Mutating an antibody Fv against a Saccharibacteria prolyl isomerase

The target was a peptidyl-prolyl cis-trans isomerase from a Candidatus Saccharibacteria bacterium, possibly a single domain of that protein. Its site combined a hydrophobic patch with surrounding loops and a stretch of helix.

Target sequence: MVQPVTELQVIDLVPGTGAEVKADSAFKAHYTGAFAVNGEIFGSTKNDEPLDFTFDSVLPGWQQGVPGTKVGGIRRLIIPASLAYGEAPEGYIPNAQSRPLGALVFDVEVISIN

Starting Fv: VH: EVKLLESGPGLVQPSQTLSLTCTVSGFSVKKYTVSWVRQPPGKGLEWIAAIDSKGDKLYNSALKSRLSINRDTSKSQVFLKMNSLQTEDTAIYFCTRDTVFGQPYYWGPGTMVTVSS VL: DIQMTQSPPSLSASLGDKVTITCQASQDIGLILAWYQQKPGKAPRQLIRYAKWLGLGTPSRFSGSGSGRDFSFSISNVASEDIASYYCLQSGKGYTFGAGTKLEIK

Structure prediction before any mutation:
Amino acid sequence: MVQPVTELQVIDLVPGTGAEVKADSAFKAHYTGAFAVNGEIFGSTKNDEPLDFTFDSVLPGWQQGVPGTKVGGIRRLIIPASLAYGEAPEGYIPNAQSRPLGALVFDVEVISIN
Amino acid sequence: EVKLLESGPGLVQPSQTLSLTCTVSGFSVKKYTVSWVRQPPGKGLEWIAAIDSKGDKLYNSALKSRLSINRDTSKSQVFLKMNSLQTEDTAIYFCTRDTVFGQPYYWGPGTMVTVSS
Amino acid sequence: DIQMTQSPPSLSASLGDKVTITCQASQDIGLILAWYQQKPGKAPRQLIRYAKWLGLGTPSRFSGSGSGRDFSFSISNVASEDIASYYCLQSGKGYTFGAGTKLEIK
Repeated sequence: MVQPVTELQVIDLVPGTGAEVKADSAFKAHYTGAFAVNGEIFGSTKNDEPLDFTFDSVLPGWQQGVPGTKVGGIRRLIIPASLAYGEAPEGYIPNAQSRPLGALVFDVEVISIN
Repeated sequence: EVKLLESGPGLVQPSQTLSLTCTVSGFSVKKYTVSWVRQPPGKGLEWIAAIDSKGDKLYNSALKSRLSINRDTSKSQVFLKMNSLQTEDTAIYFCTRDTVFGQPYYWGPGTMVTVSS
Repeated sequence: DIQMTQSPPSLSASLGDKVTITCQASQDIGLILAWYQQKPGKAPRQLIRYAKWLGLGTPSRFSGSGSGRDFSFSISNVASEDIASYYCLQSGKGYTFGAGTKLEIK
């Protein structure tokens, strides 16, 4: 039973040793995203190339939670729905084929700062 | 730098097939959703089709029977075909790329297509 | 398909006014709505993502609000450079633009 996610939580799973991502950085990262309610993965770069990001192109939870991550680090973001795609309506069944509603968890591995 | 550039025939006749190409640079077409959006003169924007990072295709349901979207990842190109053209298909056609988390953000300058006999 | 009802289709405003444009979705789309500005002869530019989050370089006099099915976009202190057409776009399930709102300055 997952407790409600009401605030962004930021957890460094692996501290990085390289340069620090700033709020105005462009960066390259791997991610795995999952529904907080059940841990089902809705998106991942696992077995793929990392992607390029800027903070004007990410979810608000990333904009608030990724700055401060160092290259080589892995940061877990536990993101409330209000900082993601919005609340899951009653009876919502999470699936990987639509935009993931509700609270989300991302693991973000910063590969490089551009 | 992310760039998208549309190219197409300019003038086509009714009943013919439109073929458009979006040539991109600064990103891999296999990593991002690319859409086609059109705008008839003096009218609003109409989304037509997309191809996502997995190669899955989505079409505007009103136009779906006439549309085909494809890509060539090695050439950094996305293609749109539209069959059975009518004069109402006259529009500027844009290609656009989504952000990773899913809204159109980067746009080409558009290419004008006129369907006229 | 999700329908987007945008209103009004046109607005006429004086410099310094506040104007508000609305979009209503036929189904719940959470926060997955963006607002675009299009000046004549140009490609659209995203001003707001996820209902209320201003893009880089979007002036703070622009704002957005709403969730679920009902969304608003406002320009406070309208300036002459705001002459444009404005569109909402839902991308929660497929993609649907609103019909657009043309803003004129008097």

Numbering runs sequentially along each chain; binder residues carry VH or VL, and all others belong to the target. At the start, CDR-H3 lay against the patch around Y31, F53, L59, W62 and F106, while VL covered P60 and the loop around Y85. All structures and effects of mutations were inferred from computer predictions, and none was measured. Each variant was built on, and compared with, the best design up to that point, called the working design.

VH Y105L replaced a CDR-H3 tyrosine that hydrogen-bonded to D56. It probably left the Fv binding about as tightly as before and was not kept. The leucine packed against D56 and S57, perhaps making up for the hydrogen bond. Elsewhere, VH K31 traded its D48 salt bridge for a hydrogen bond to the P50 backbone, and VL R49 stopped packing against D56.

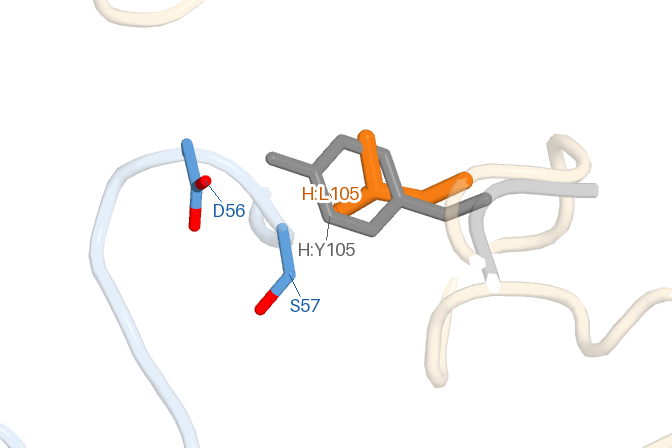
VH Y105L beside D56 and S57, with the old side chain gray, the new one orange and target residues blue. Dashes in these pictures mark polar contacts in a single prediction; the text follows the consensus of the predictions, so the two can differ.

The next variant paired VH Y105L with VL G30Y, at a CDR-L1 glycine that only grazed Y85 and G86. The pair greatly improved predicted binding and became the working design. VH L105 again lay against D56 and S57, while VL Y30 reached P89 and L101. Since the leucine alone had changed little, the tyrosine likely supplied the gain, covering nonpolar surface that glycine could not reach.

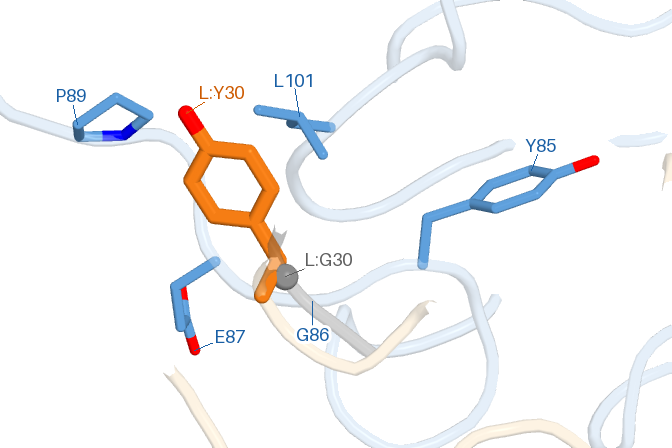
VL G30Y with Y85, G86, E87, P89 and L101.

VH F101V shortened the CDR-H3 residue that sat among Y31, F53, V58, L59, W62 and F106 and made a backbone hydrogen bond to Y85. It yielded a far looser binder in the prediction and was dropped. Valine packed only against L59 and Y85, its backbone bonding to R99 instead, and VH V100 lost Y31 and L51. It was apparently too small to fill the pocket, and a new hydrogen bond from VH Y106 to T54 did not compensate.

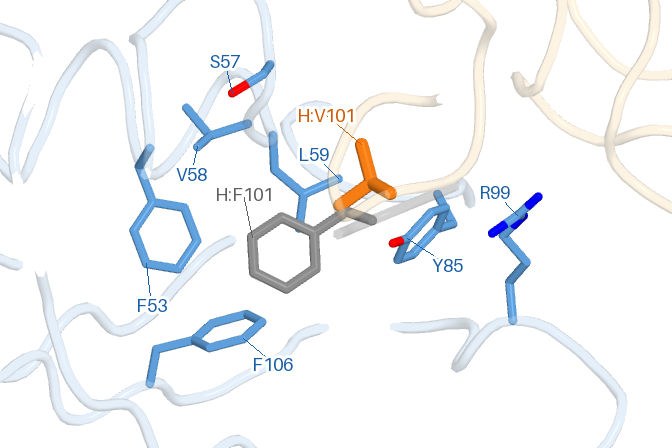
VH F101V with F53, V58, L59, Y85, R99 and F106.

VL Y30L exchanged the ring lying on P89 and L101 for a branched aliphatic side chain. In this variant the computed association was much weaker, so tyrosine stayed. The Fv could not be placed reliably, leaving no contacts to interpret, but hydrophobicity alone seemed insufficient here.

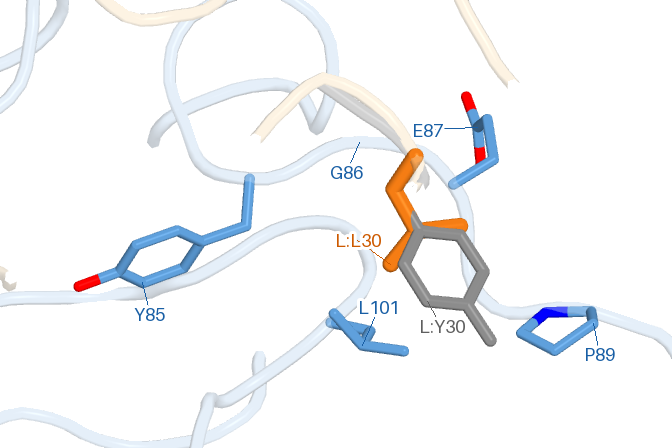
VL Y30L with Y85, G86, E87, P89 and L101.

VH T99V swapped a hydroxyl for a methyl on a CDR-H3 residue resting against S57. This probably left the Fv binding less tightly, and it was set aside. Valine still touched S57, so the contacts did not explain the loss; the hydroxyl may suit these polar surroundings or help shape the loop.

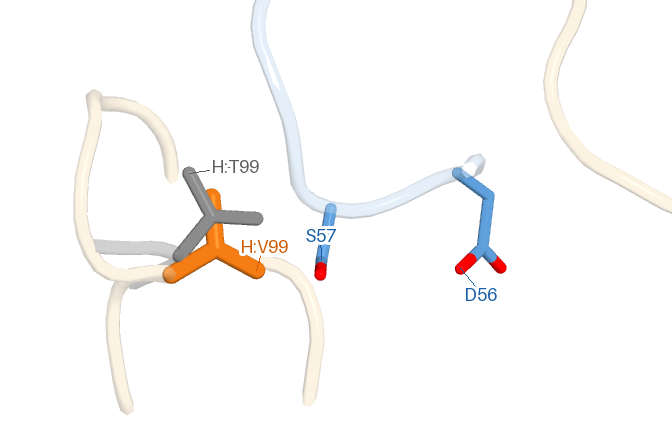
VH T99V beside D56 and S57.

VH V100W and VL Y50W came together. The valine had touched Y31, L51 and F53, and the CDR-L2 tyrosine L59, P60 and Y85. The pair severely impaired predicted binding and was discarded. No trustworthy binding mode emerged. Crowding at already packed positions was plausible, but neither tryptophan could be blamed individually.

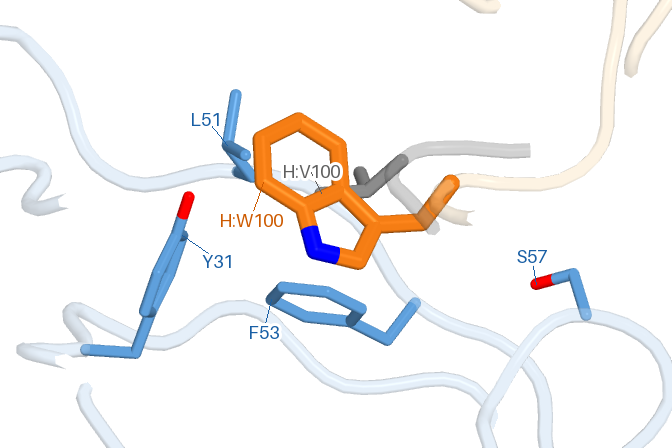
VH V100W with Y31, L51, F53 and S57.

VL Y30R put a flexible cation in place of the tyrosine on P89 and L101. It gave a far looser modelled complex and was not kept. Arginine retained P89 and hydrogen-bonded to the E87 backbone, but lost L101. Taken with the leucine result, this suggested that a broad, flat ring was needed to span both nonpolar residues.

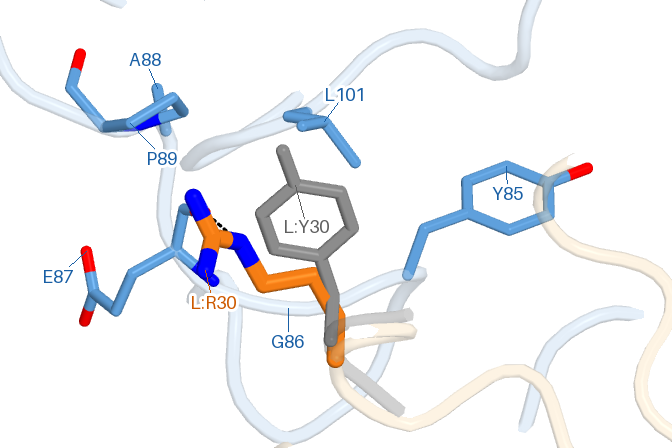
VL Y30R with Y85, E87, P89 and L101.

VH F101W enlarged the ring in the hydrophobic pocket, while VL I32V trimmed a CDR-L1 residue touching Y85 and R99. Association was predicted to be much weaker, and both were dropped. Tryptophan kept the pocket contacts and also packed against Y85, but its backbone bond moved to R99. VL V32 lost R99, and VH V100 lost Y31. Either mutation could have been responsible, through a strained fit or lost packing.

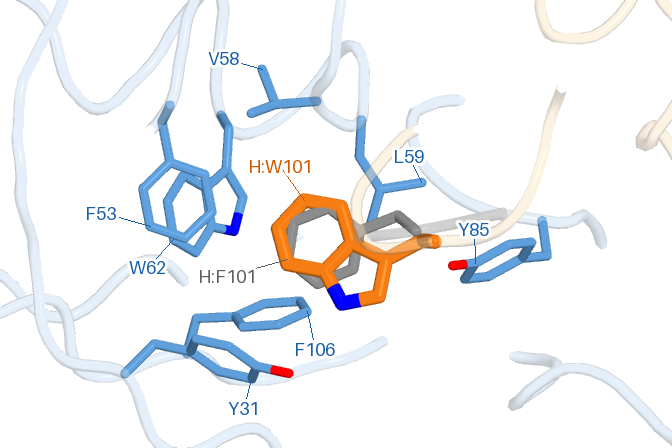
VH F101W with Y31, F53, V58, L59, W62, Y85 and F106.

VH T99W introduced an indole where threonine met S57. It probably left the Fv binding far less tightly, so threonine remained. The complex was too uncertain to read. Since similarly sized valine had also fared worse, this position may favor a side chain that is both small and polar.

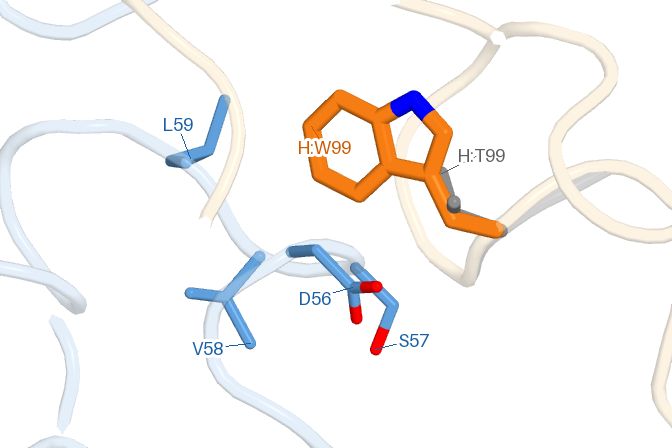
VH T99W with D56, S57, V58 and L59.

VL Y30R was then combined with VL I32L, altering the residues that covered P89 and L101, and Y85 and R99, respectively. Predicted binding deteriorated sharply, and neither was kept. There was no dependable placement of the Fv. The arginine had been very costly alone, so the leucine's effect remained unknown.

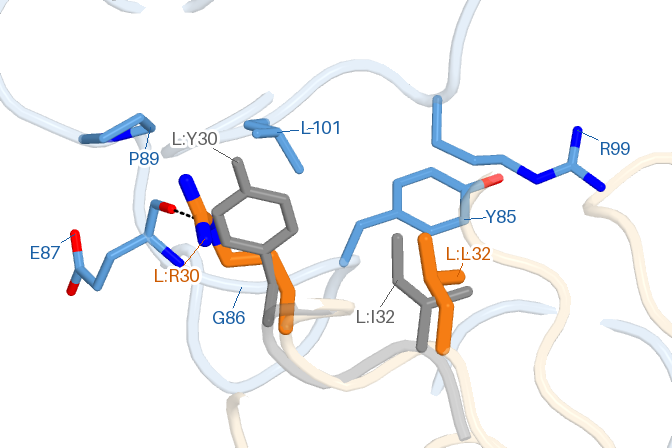
VL Y30R and VL I32L with Y85, E87, P89, R99 and L101.

VL S91G and VL G92A changed two CDR-L3 residues that merely brushed R99. They yielded a binder predicted to be roughly equivalent to the working design, which stayed unchanged. VL G91 made a backbone hydrogen bond to R99, while VL A92 remained marginal. This edge seemed to tolerate these small residues without gaining from them.

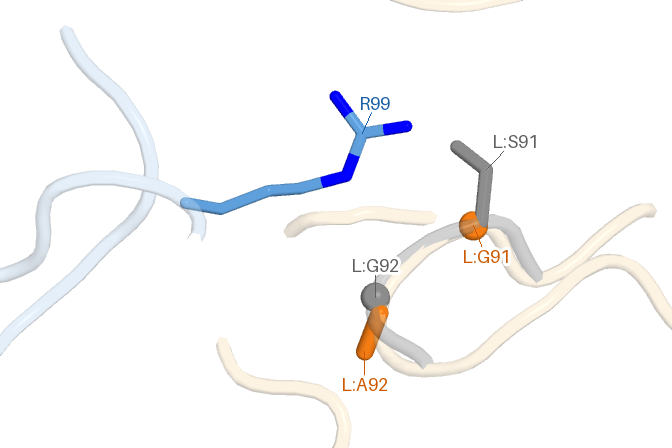
VL S91G and VL G92A beside R99.

VH F101Y added a hydroxyl to the ring enclosed by the hydrophobic pocket. The computed association was far weaker, and phenylalanine stayed. Tyrosine gave up the pocket contacts and lay against Y85 and P100; VH V100 lost Y31 and L51, and VH G102 its backbone bond to R99. The pocket likely could not accommodate the extra length or the polar tip.

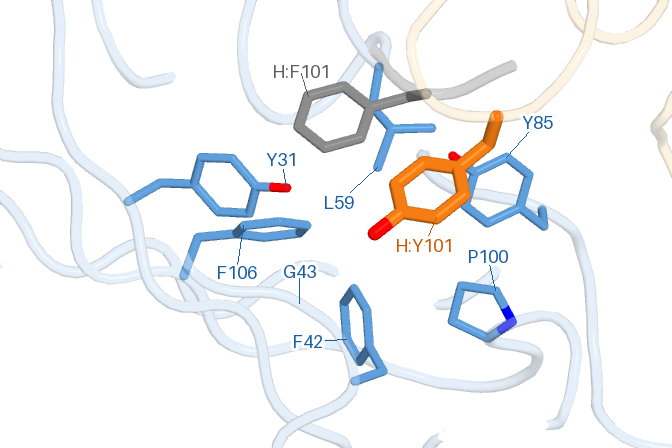
VH F101Y with Y31, L59, Y85, P100 and F106.

VH S53K changed a CDR-H2 residue with no consistent target contact, and VL W53F reduced a CDR-L2 ring lying on P60 and L83. Together they probably tightened binding, and both entered the working design. The lysine made no lasting contact either, and phenylalanine kept the same partners. The contacts therefore offered no explanation, and the credit could not be divided.

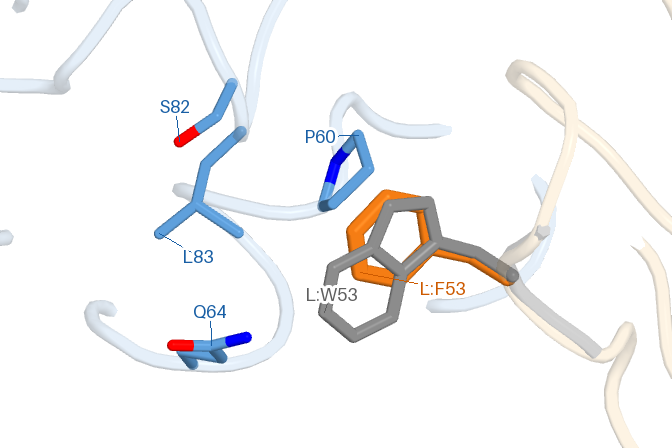
VL W53F with P60, Q64, S82 and L83.

VH P104I replaced a CDR-H3 proline that had no persistent contact with the target. It improved predicted binding and was carried forward. Isoleucine also stayed clear of the target, but VL S91 gained a backbone hydrogen bond to R99, while VH F101 lost contact with target F53. The effect was presumably indirect, perhaps because removing proline's constraint let the loop settle differently.

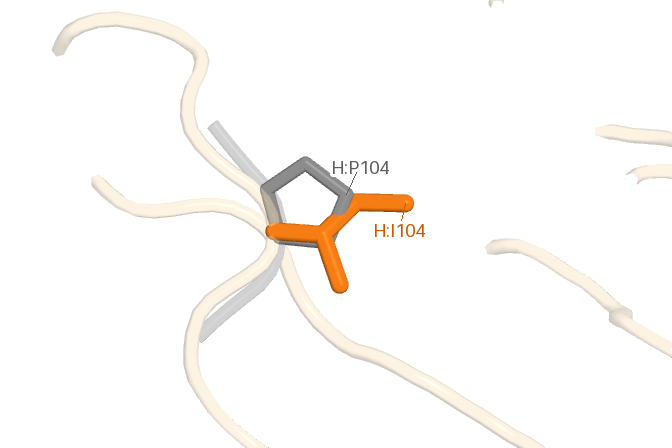
VH P104I, with no target residue near enough to be drawn.

VH Y32N altered a CDR-H1 tyrosine that skimmed L51 and D52, and VL F53K replaced the ring on P60 and L83. They yielded a much looser predicted binder and were discarded. Asparagine made no regular contact, and lysine kept only P60. VH K31 lost its D48 salt bridge, VH G102 its bond to R99, and VH F101 its contact with Y31, although it regained target F53 and VL R49 bonded to the D56 backbone. Losing either ring might have unsettled the interface.

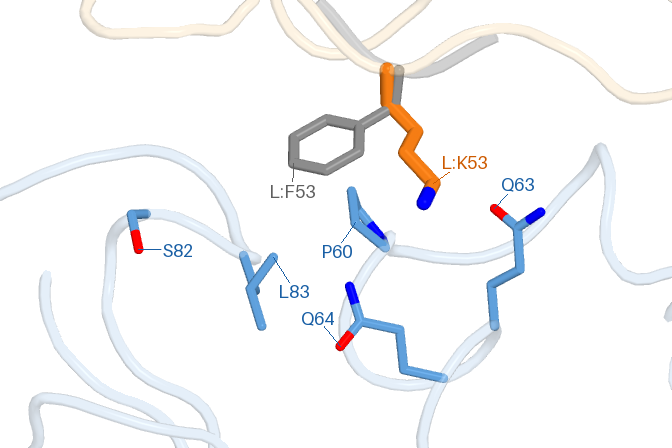
VL F53K with P60, Q63, Q64, S82 and L83.

The best design overall carried VH S53K, VH P104I, VH Y105L, VL G30Y and VL W53F. It was predicted to bind far better than the starting Fv, with a confidently modelled interface.

Final Fv: VH: EVKLLESGPGLVQPSQTLSLTCTVSGFSVKKYTVSWVRQPPGKGLEWIAAIDKKGDKLYNSALKSRLSINRDTSKSQVFLKMNSLQTEDTAIYFCTRDTVFGQILYWGPGTMVTVSS VL: DIQMTQSPPSLSASLGDKVTITCQASQDIYLILAWYQQKPGKAPRQLIRYAKFLGLGTPSRFSGSGSGRDFSFSISNVASEDIASYYCLQSGKGYTFGAGTKLEIK

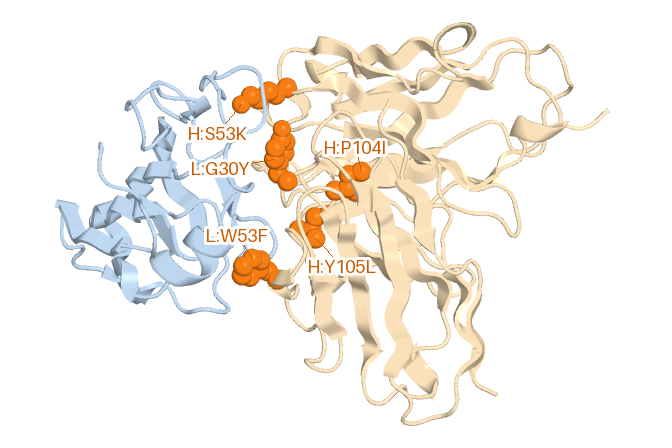
The final complex, with the target pale blue, the binder pale orange and side chains that differ from the start as orange spheres.

For this target, the predictions favored phenylalanine at VH 101 in the hydrophobic pocket, tyrosine at VL 30 across P89 and L101, and small, polar threonine at VH 99 beside S57. The best design also had an aromatic ring at VL 53 over P60 and L83, and isoleucine rather than proline at VH 104; VH 105 accepted tyrosine or leucine. Around these lay packing from VH V100, VL I32 and VL Y50, never tested singly, and polar contacts from residues never mutated: VH K31 to D48, VL R49 to Q63 and the F55 and V58 backbone, and backbone bonds from VL L31 to Y85 and VH G102 to R99. The predictions argued against shrinking or hydroxylating VH F101, replacing VL Y30 with leucine or arginine, and putting valine or tryptophan at VH 99. Every variant that introduced tryptophan into the packed center fared much worse, although most also carried a second mutation.